# Reshaping a nanobody against an M67 family peptidase

The target is an M67 family peptidase from Actinomycetota: MQHDASLNDIDDRVLVSGAPIAREHWVFCIVLRHVSELSLGSVIVVQSRRLVITGDVEQQIVAHARACKPQEMCGLLVGHTSTDSDVTSAGTNRVLEFHPCRNVAASAIVYTLDPKDYMRIEQSADDRGLAVLGVVHSHTHTEAYPSPTDVAQALDPLWNYAIVSLKYDPPRLRNFRIVAGEISETAIDTI

The starting nanobody, numbered sequentially along its chain, is: QVQLVESGGGVVQPGRSLRLSCAASGFIDSILLMGWYRQAPGKQRELVASIRIFSDRTNYADSVKGRFTISRDNSKNTMYLQMNSLKPEDTAVYYCATQSFGSGGNGFYPHWGQGTQVTVSS

Here is the predicted structure of the unmutated complex.
Amino acid sequence: MQHDASLNDIDDRVLVSGAPIAREHWVFCIVLRHVSELSLGSVIVVQSRRLVITGDVEQQIVAHARACKPQEMCGLLVGHTSTDSDVTSAGTNRVLEFHPCRNVAASAIVYTLDPKDYMRIEQSADDRGLAVLGVVHSHTHTEAYPSPTDVAQALDPLWNYAIVSLKYDPPRLRNFRIVAGEISETAIDTI
Amino acid sequence: QVQLVESGGGVVQPGRSLRLSCAASGFIDSILLMGWYRQAPGKQRELVASIRIFSDRTNYADSVKGRFTISRDNSKNTMYLQMNSLKPEDTAVYYCATQSFGSGGNGFYPHWGQGTQVTVSS
Repeated sequence: MQHDASLNDIDDRVLVSGAPIAREHWVFCIVLRHVSELSLGSVIVVQSRRLVITGDVEQQIVAHARACKPQEMCGLLVGHTSTDSDVTSAGTNRVLEFHPCRNVAASAIVYTLDPKDYMRIEQSADDRGLAVLGVVHSHTHTEAYPSPTDVAQALDPLWNYAIVSLKYDPPRLRNFRIVAGEISETAIDTI
Repeated sequence: QVQLVESGGGVVQPGRSLRLSCAASGFIDSILLMGWYRQAPGKQRELVASIRIFSDRTNYADSVKGRFTISRDNSKNTMYLQMNSLKPEDTAVYYCATQSFGSGGNGFYPHWGQGTQVTVSS
């Protein structure tokens, strides 16, 4: 059983062991693309999952991140999974709502979602036939990328781990899947 | 802190069944997700089945859908994995895991059991 440590960012899932070599293997296979991509077709399909958000949701995420400075912001993404009604978008999560959450760590470098916010939001989503699709947190001074501790803390391979970096103007929002300790970035389509 | 104890592993012939149990104790009020993970020699650890505590939403790996069932007994704080129609490909160490809110500002914090071996061979 392996757990990767993270420095600043906390994610909601940690998966251990599998292929640390997969990160280097991914880079190598990408360079050897035609043969390696065929053998990695199923893994690439997993990495091709998209996160669809509206411009309004994106603006809410950025606004909340700015309002929480100097602390890291956090919040939850709520909407439909690709297994729901939109079969034409296999592997796509459609975000309908951003729900800001209290960061009980009250820190500029780590976050902890308030458990009461999580429970309230998840129950409300379930009551409406929606799901919590993932978590968003902010980086105030660093790139939007999962830290080793975020990787070690990621348990659900199906969740979206979104990060907004305020290092840039305009801020950069990126989304990731974390599977068995391996980070893969997924596209965000703003509609 | 949460402690997890798995049981129910063993050696069985293909086509047979096993039931794994995971007993949780300690600070279990903050658990958000419980799940079963497995790791075969030389392979990545993979999710087998999970259940979200408040919504009861389940997820299964494609390789086990229709054969495996995750369930809970809240009165005993125990999670189960019923594994039917076992195949040699199901041979692995099976881990129980939970995700709960962390302490000390680390957000979500996973807890892992020690693992139980399942071997499917003729």

All structures and changes in binding described here are predictions, not measurements.

## 1. Leu33→Arg and Arg52→Tyr

The first variant pairs Leu33→Arg in the binder's CDR1 loop with Arg52→Tyr in CDR2, and is expected to hurt binding. In effect, it moves a positive charge from one loop to the other. Neither design can be placed reliably on the target, so no contacts explain the result. The starting design remains the running best.

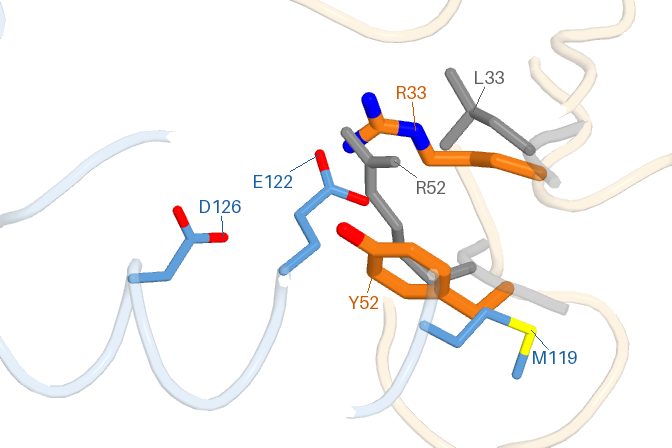
Leu33→Arg and Arg52→Tyr near target Met119, Glu122 and Asp126, with the old binder overlaid on the new pose; old side chains are gray, new ones orange and target residues blue. The close-ups each come from a single predicted structure, whose polar contacts are dashed; the text counts only contacts that most of the models share.

## 2. Leu32→Ile and Leu33→Met

With Leu32→Ile and Leu33→Met in CDR1, the predicted effect is strongly positive. The binder now has a credible pose, with Ile32 against target Tyr118 and Met33 against target Leu155 and Asp156. Both substitutions keep a hydrophobic side chain but alter its shape, which suggests a better fit, though their contributions cannot be separated. Both are carried forward.

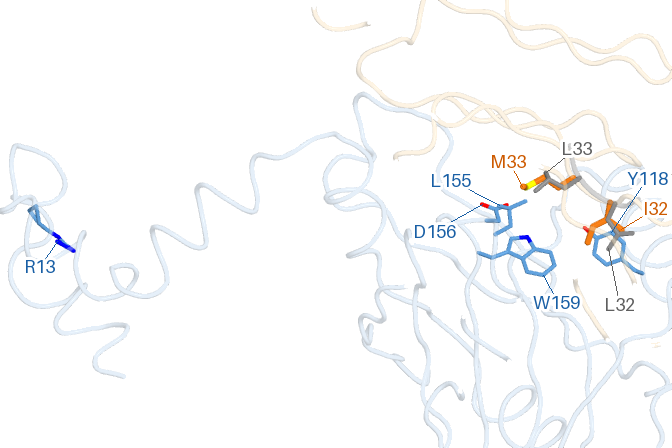
Leu32→Ile and Leu33→Met with target Tyr118, Leu155, Asp156 and Trp159.

## 3. Arg52→Asp and Phe108→Gln

Combining Arg52→Asp in CDR2 with Phe108→Gln in CDR3 is far inferior by the score. In the running best, Arg52 forms salt bridges with target Glu122 and Asp156 and rests on Trp159, while the binder's Phe108 backbone hydrogen-bonds to target Gln153. The variant has no dependable pose. Placing aspartate beside two acids probably causes repulsion, though losing the aromatic ring may matter too.

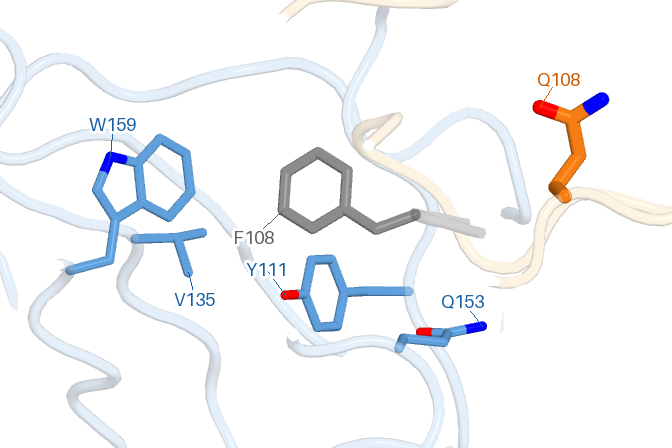
Phe108→Gln, overlaid on the earlier pose, with target Tyr111, Val135, Gln153 and Trp159.

## 4. Phe54→Tyr

Phe54→Tyr in CDR2 is expected to help. Either ring lies against Tyr118, Met119 and Glu122 on a target helix, but the pose shifts and binder Phe108 loses its backbone hydrogen bond to target Gln153. A hydroxyl may suit this partly polar surface, although the contacts show no clear reason for the gain. Tyr54 joins the running best.

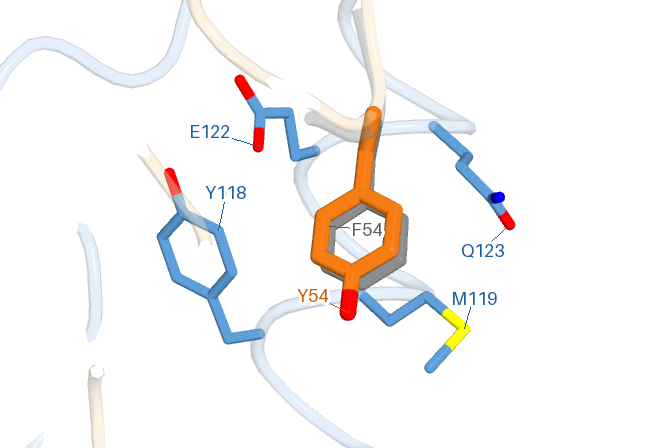
Phe54→Tyr beside target Tyr118, Met119, Glu122 and Gln123.

## 5. Asn106→Ala and Gly107→Ala

The predicted effect of Asn106→Ala and Gly107→Ala in CDR3 is negative. Asn106 only grazes target Thr112 and Gln153, but the Gly107 backbone hydrogen-bonds to that threonine. Neither alanine keeps a lasting contact, and a new hydrogen bond from binder Gln44 to target Glu182 does not compensate. Glycine may permit a loop shape that alanine disfavors.

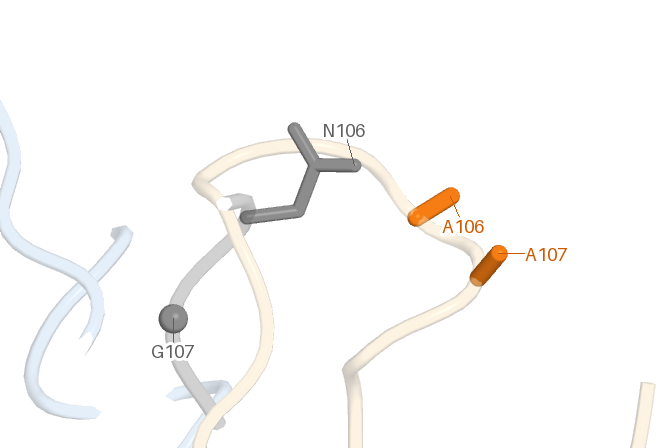
Asn106→Ala and Gly107→Ala, with the old binder overlaid on the new pose.

## 6. Met33→Asn

On its own, Met33→Asn in CDR1 is expected to hurt badly. Methionine sits against target Leu155 and Asp156, whereas with asparagine the binder's placement becomes uncertain. A short, polar amide is probably a poor partner for the hydrophobic leucine, so Met33 stays.

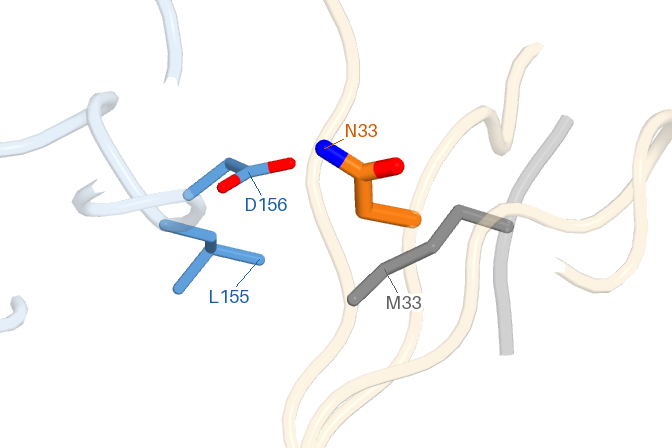
Met33→Asn with target Leu155 and Asp156.

## 7. Gln99→Met and Asn106→Ala

The CDR3 pair Gln99→Met and Asn106→Ala has a large negative predicted effect. Met99 still touches target Leu155 but cannot reproduce glutamine's hydrogen bonds to the target backbone at Gln153 and Leu155. Ala106, like the asparagine, only brushes the target. As the pose shifts, binder Phe101 leaves target Leu113 and binder Gly107 loses its bond to target Thr112, suggesting a wider disturbance of the loop.

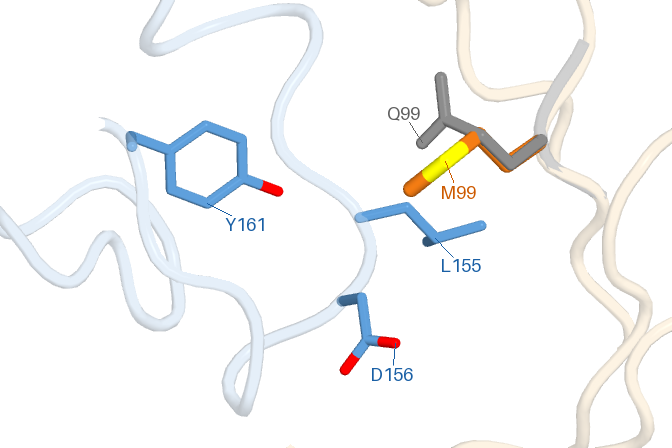
Gln99→Met near target Leu155, Asp156 and Tyr161, with the old binder overlaid on the new pose.

## 8. Tyr54→Phe and Gly107→Ala

Tyr54→Phe in CDR2 plus Gly107→Ala in CDR3 is inferior to the running best by the score. Phe54 retains target Tyr118 and Met119 but no longer meets Glu122, which also loses its hydrogen bond from binder Ser55 in the shifted pose. Ala107 gives up the backbone bond to target Thr112. Either substitution could contribute, and neither is kept.

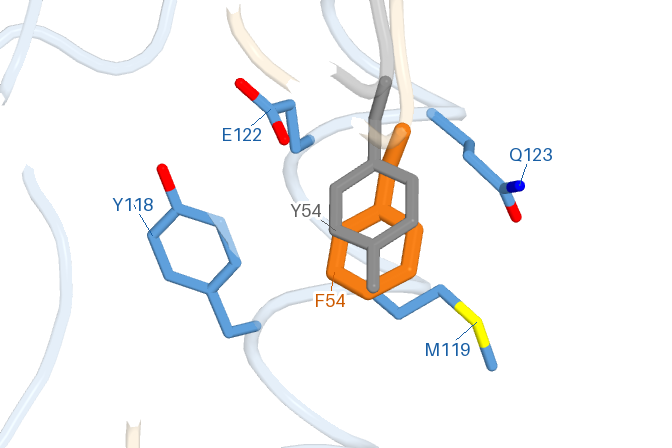
Tyr54→Phe with target Tyr118, Met119, Glu122 and Gln123.

## 9. Ile32→Phe and Gln99→Lys

Together, Ile32→Phe in CDR1 and Gln99→Lys in CDR3 are expected to hurt considerably. No trustworthy pose emerges, so any explanation is tentative. Phenylalanine may be too bulky where isoleucine meets target Tyr118, and lysine would bring a charge beside target Leu155, where a neutral amide bonds to the backbone.

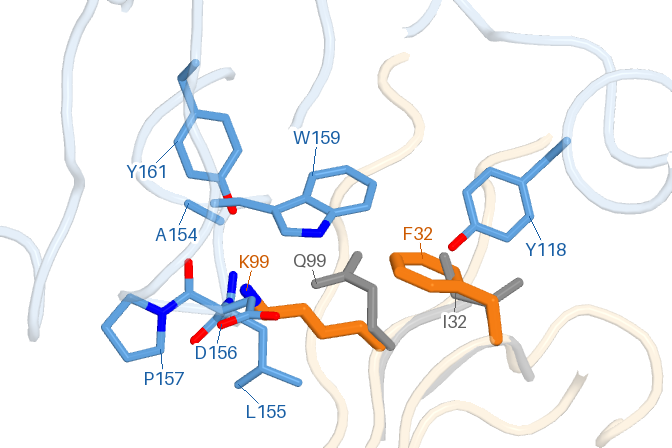
Ile32→Phe and Gln99→Lys, overlaid on the earlier pose, with target Tyr118, Leu155, Asp156 and Trp159.

## 10. Gln99→Met

Gln99→Met alone is far inferior by the score, so it does harm even without Asn106→Ala. The binder no longer docks convincingly. Methionine is about the size of glutamine but lacks the amide that bonds to the backbone of target Gln153 and Leu155, suggesting that polarity matters at this CDR3 position.

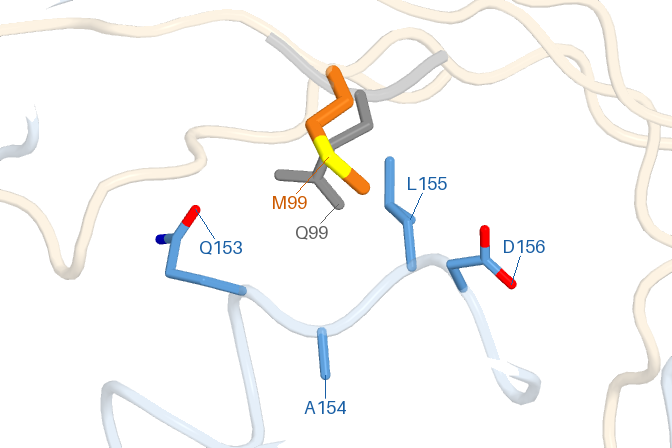
Gln99→Met beside target Gln153, Ala154, Leu155 and Asp156.

## 11. Tyr109→Glu and Pro110→Ala

For Tyr109→Glu and Pro110→Ala in CDR3, the predicted effect is positive. Tyr109 has no stable contact, whereas Glu109 lies against target Gln153. Ala110 keeps proline's contact with target Leu155 but not with Gln153. Elsewhere, binder Gln44 reaches target Ala180, and binder Phe108 reaches target Val135.

Binder Phe101 leaves target Leu113, and binder Gln99 loses both bonds to the target backbone, so those bonds are dispensable here. The new packing may outweigh these losses. Both substitutions enter the running best.

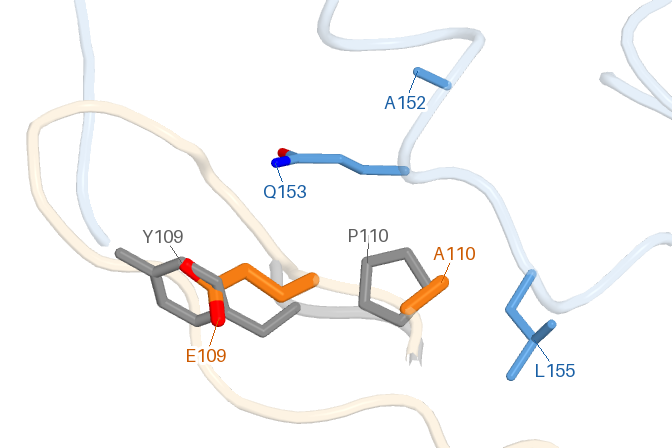
Tyr109→Glu and Pro110→Ala with target Ala152, Gln153 and Leu155.

## 12. Met33→Arg and Phe108→Val

Met33→Arg in CDR1 with Phe108→Val in CDR3 is expected to hurt greatly. The binder adopts a different pose, in which Arg33 forms a salt bridge with target Glu122 instead of covering Leu155 and Asp156. Val108 meets target Tyr118 and Asp156, missing the ring's contacts with Val135 and Trp159. The salt bridge seems a poor trade for that hydrophobic packing.

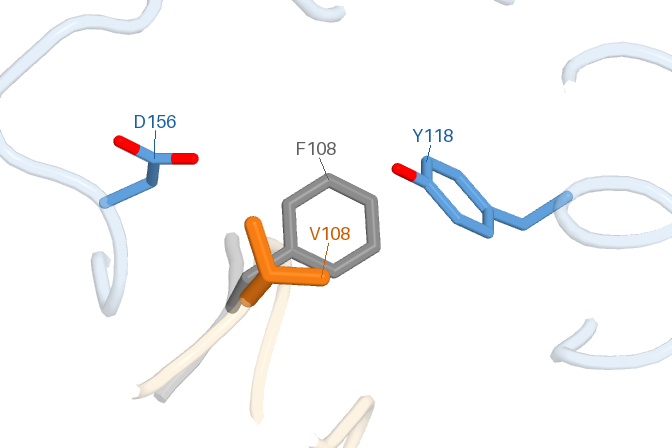
Phe108→Val near target Tyr118 and Asp156, with the old binder overlaid on the new pose.

## 13. Tyr54→Phe

Tyr54→Phe, now tried alone, has an essentially neutral predicted effect. The ring keeps its contacts with target Tyr118, Met119 and Glu122, while the backbones of binder Asn106 and Gly107 gain hydrogen bonds to target Thr112 and Tyr111, respectively. The hydroxyl's earlier benefit apparently depends on the surrounding sequence. The running best retains Tyr54.

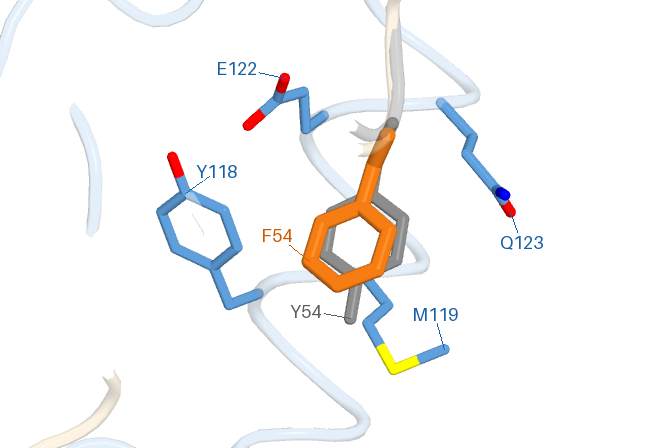
Tyr54→Phe alongside target Tyr118, Met119, Glu122 and Gln123.

## 14. Gly102→His and Ala110→Phe

Enlarging two CDR3 residues, Gly102→His and Ala110→Phe, gives a variant far inferior by the score. In the running best, Gly102 skims target Thr112 and Ala110 touches target Leu155. The variant docks differently, with His102 on that leucine and Phe110 just reaching target Arg23. The original arrangement may lack room for one or both rings.

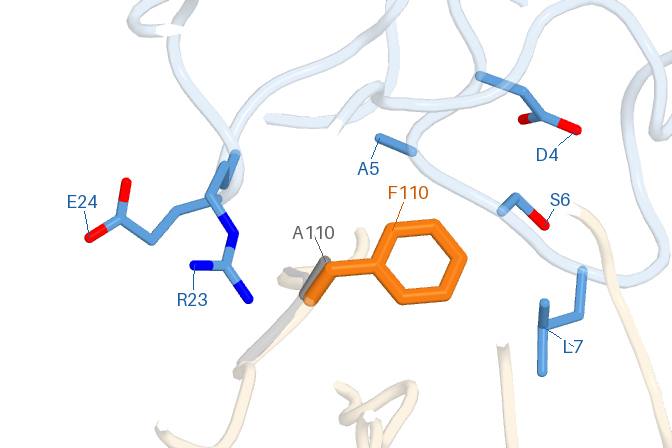
Ala110→Phe near target Leu7, Arg23 and Glu24, with the old binder overlaid on the new pose.

## 15. Arg52→Tyr and Gly105→Val

Arg52→Tyr in CDR2 and Gly105→Val in CDR3 are jointly expected to hurt. Arg52 now forms a salt bridge with target Asp156, hydrogen-bonds to Tyr118 and lies against Glu122 and Trp159. Tyrosine offers only a hydrogen bond to target Asp156. Val105 loses glycine's backbone bond to target Thr112 and merely grazes Tyr111. These losses seem to outweigh a restored bond from binder Gln99 to target Gln153.

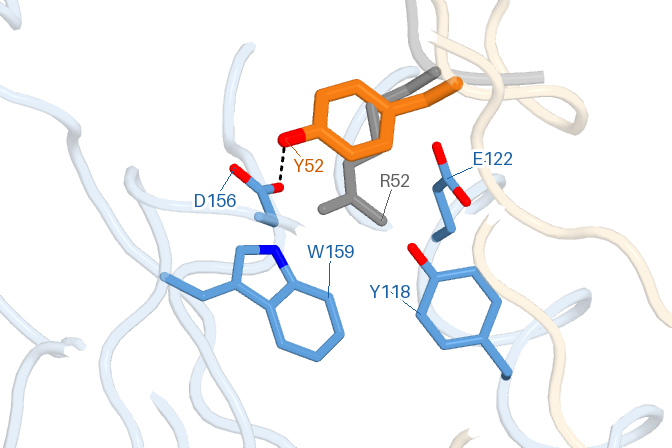
Arg52→Tyr with target Tyr118, Glu122, Asp156 and Trp159.

## 16. Tyr54→His and Gly105→Met

The predicted effect of Tyr54→His in CDR2 with Gly105→Met in CDR3 is strongly negative. The smaller His54 touches only target Met119, and Met105 trades the backbone bond to target Thr112 for contact with Val110. Binder Ser55 and Gln44 lose their bond to target Glu122 and contact with Ala180, respectively, although binder Gln99 and Gly107 gain bonds to the target backbone. Poorer coverage of the helix is one plausible cause.

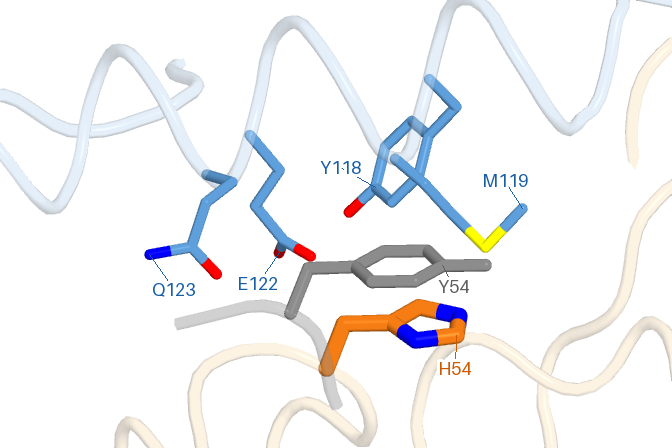
Tyr54→His beside target Tyr118, Met119, Glu122 and Gln123.

## 17. Arg52→Trp and Ser55→Tyr

Introducing Arg52→Trp and Ser55→Tyr into CDR2 is expected to hurt severely. In the running best, Arg52 pairs with target Asp156, while Ser55 hydrogen-bonds to target Glu122 and touches Asp126. The variant cannot be positioned with any certainty. Two large rings may crowd this acidic patch, and neither supplies a positive charge.

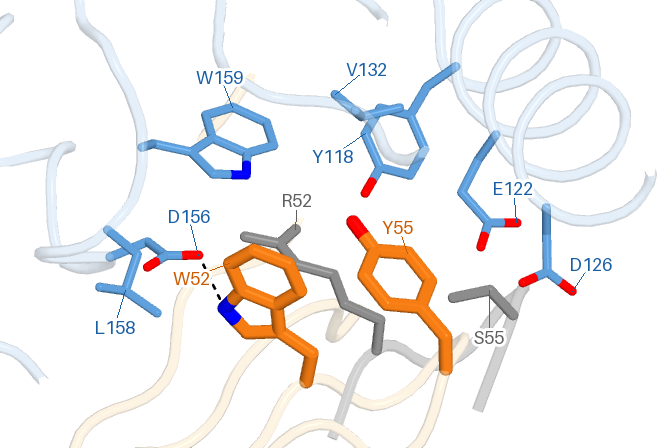
Arg52→Trp and Ser55→Tyr with target Tyr118, Glu122, Asp126, Asp156 and Trp159.

## 18. Arg52→His

By the score, Arg52→His alone is far inferior. Histidine hydrogen-bonds to target Asp156 but loses the salt bridge and the contacts with Tyr118, Glu122 and Trp159. The pose shifts, breaking binder Ser55's bond to target Glu122 and binder Arg57's contact with target Ala131. Shorter and mostly neutral, histidine probably lacks the reach and charge this site favors.

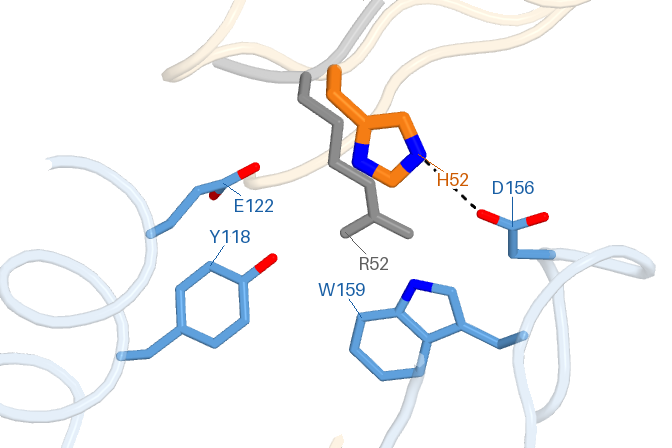
Arg52→His with target Tyr118, Glu122, Asp156 and Trp159.

## What this target wants from a binder

The best design overall is variant 11, carrying Leu32→Ile, Leu33→Met, Phe54→Tyr, Tyr109→Glu and Pro110→Ala. It is far superior to the start by the score, and its interface is modelled with confidence.

Its sequence is: QVQLVESGGGVVQPGRSLRLSCAASGFIDSIIMMGWYRQAPGKQRELVASIRIYSDRTNYADSVKGRFTISRDNSKNTMYLQMNSLKPEDTAVYYCATQSFGSGGNGFEAHWGQGTQVTVSS

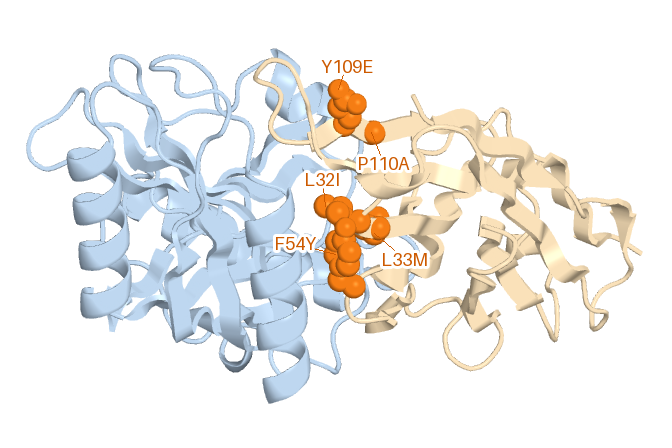
The final complex, with the target pale blue, the binder pale orange and side chains that differ from the start as orange spheres.

The predictions favor close packing around two target residues. Leu155 is surrounded by binder Met33, Tyr37, Ala97, Gln99, Ala110 and Trp112, while target Tyr118 meets binder Ile32, Tyr54, Phe101 and Phe108. Methionine is preferred at binder position 33 and glutamine at 99, and position 54 accepts tyrosine or phenylalanine in the final design.

Facing target Glu122 and Asp156, the models favor the binder's long, positive Arg52, with the small, polar Ser55 nearby. Every variant replacing that arginine fares worse. In CDR3, they favor Glu109 with Ala110 and retaining the glycines at 102, 105 and 107, though all of these are tested only in pairs.

On this computed evidence, the things to avoid are a polar or charged residue at binder position 33, loss of the charge at 52 or the amide at 99, and added bulk at the small CDR3 positions.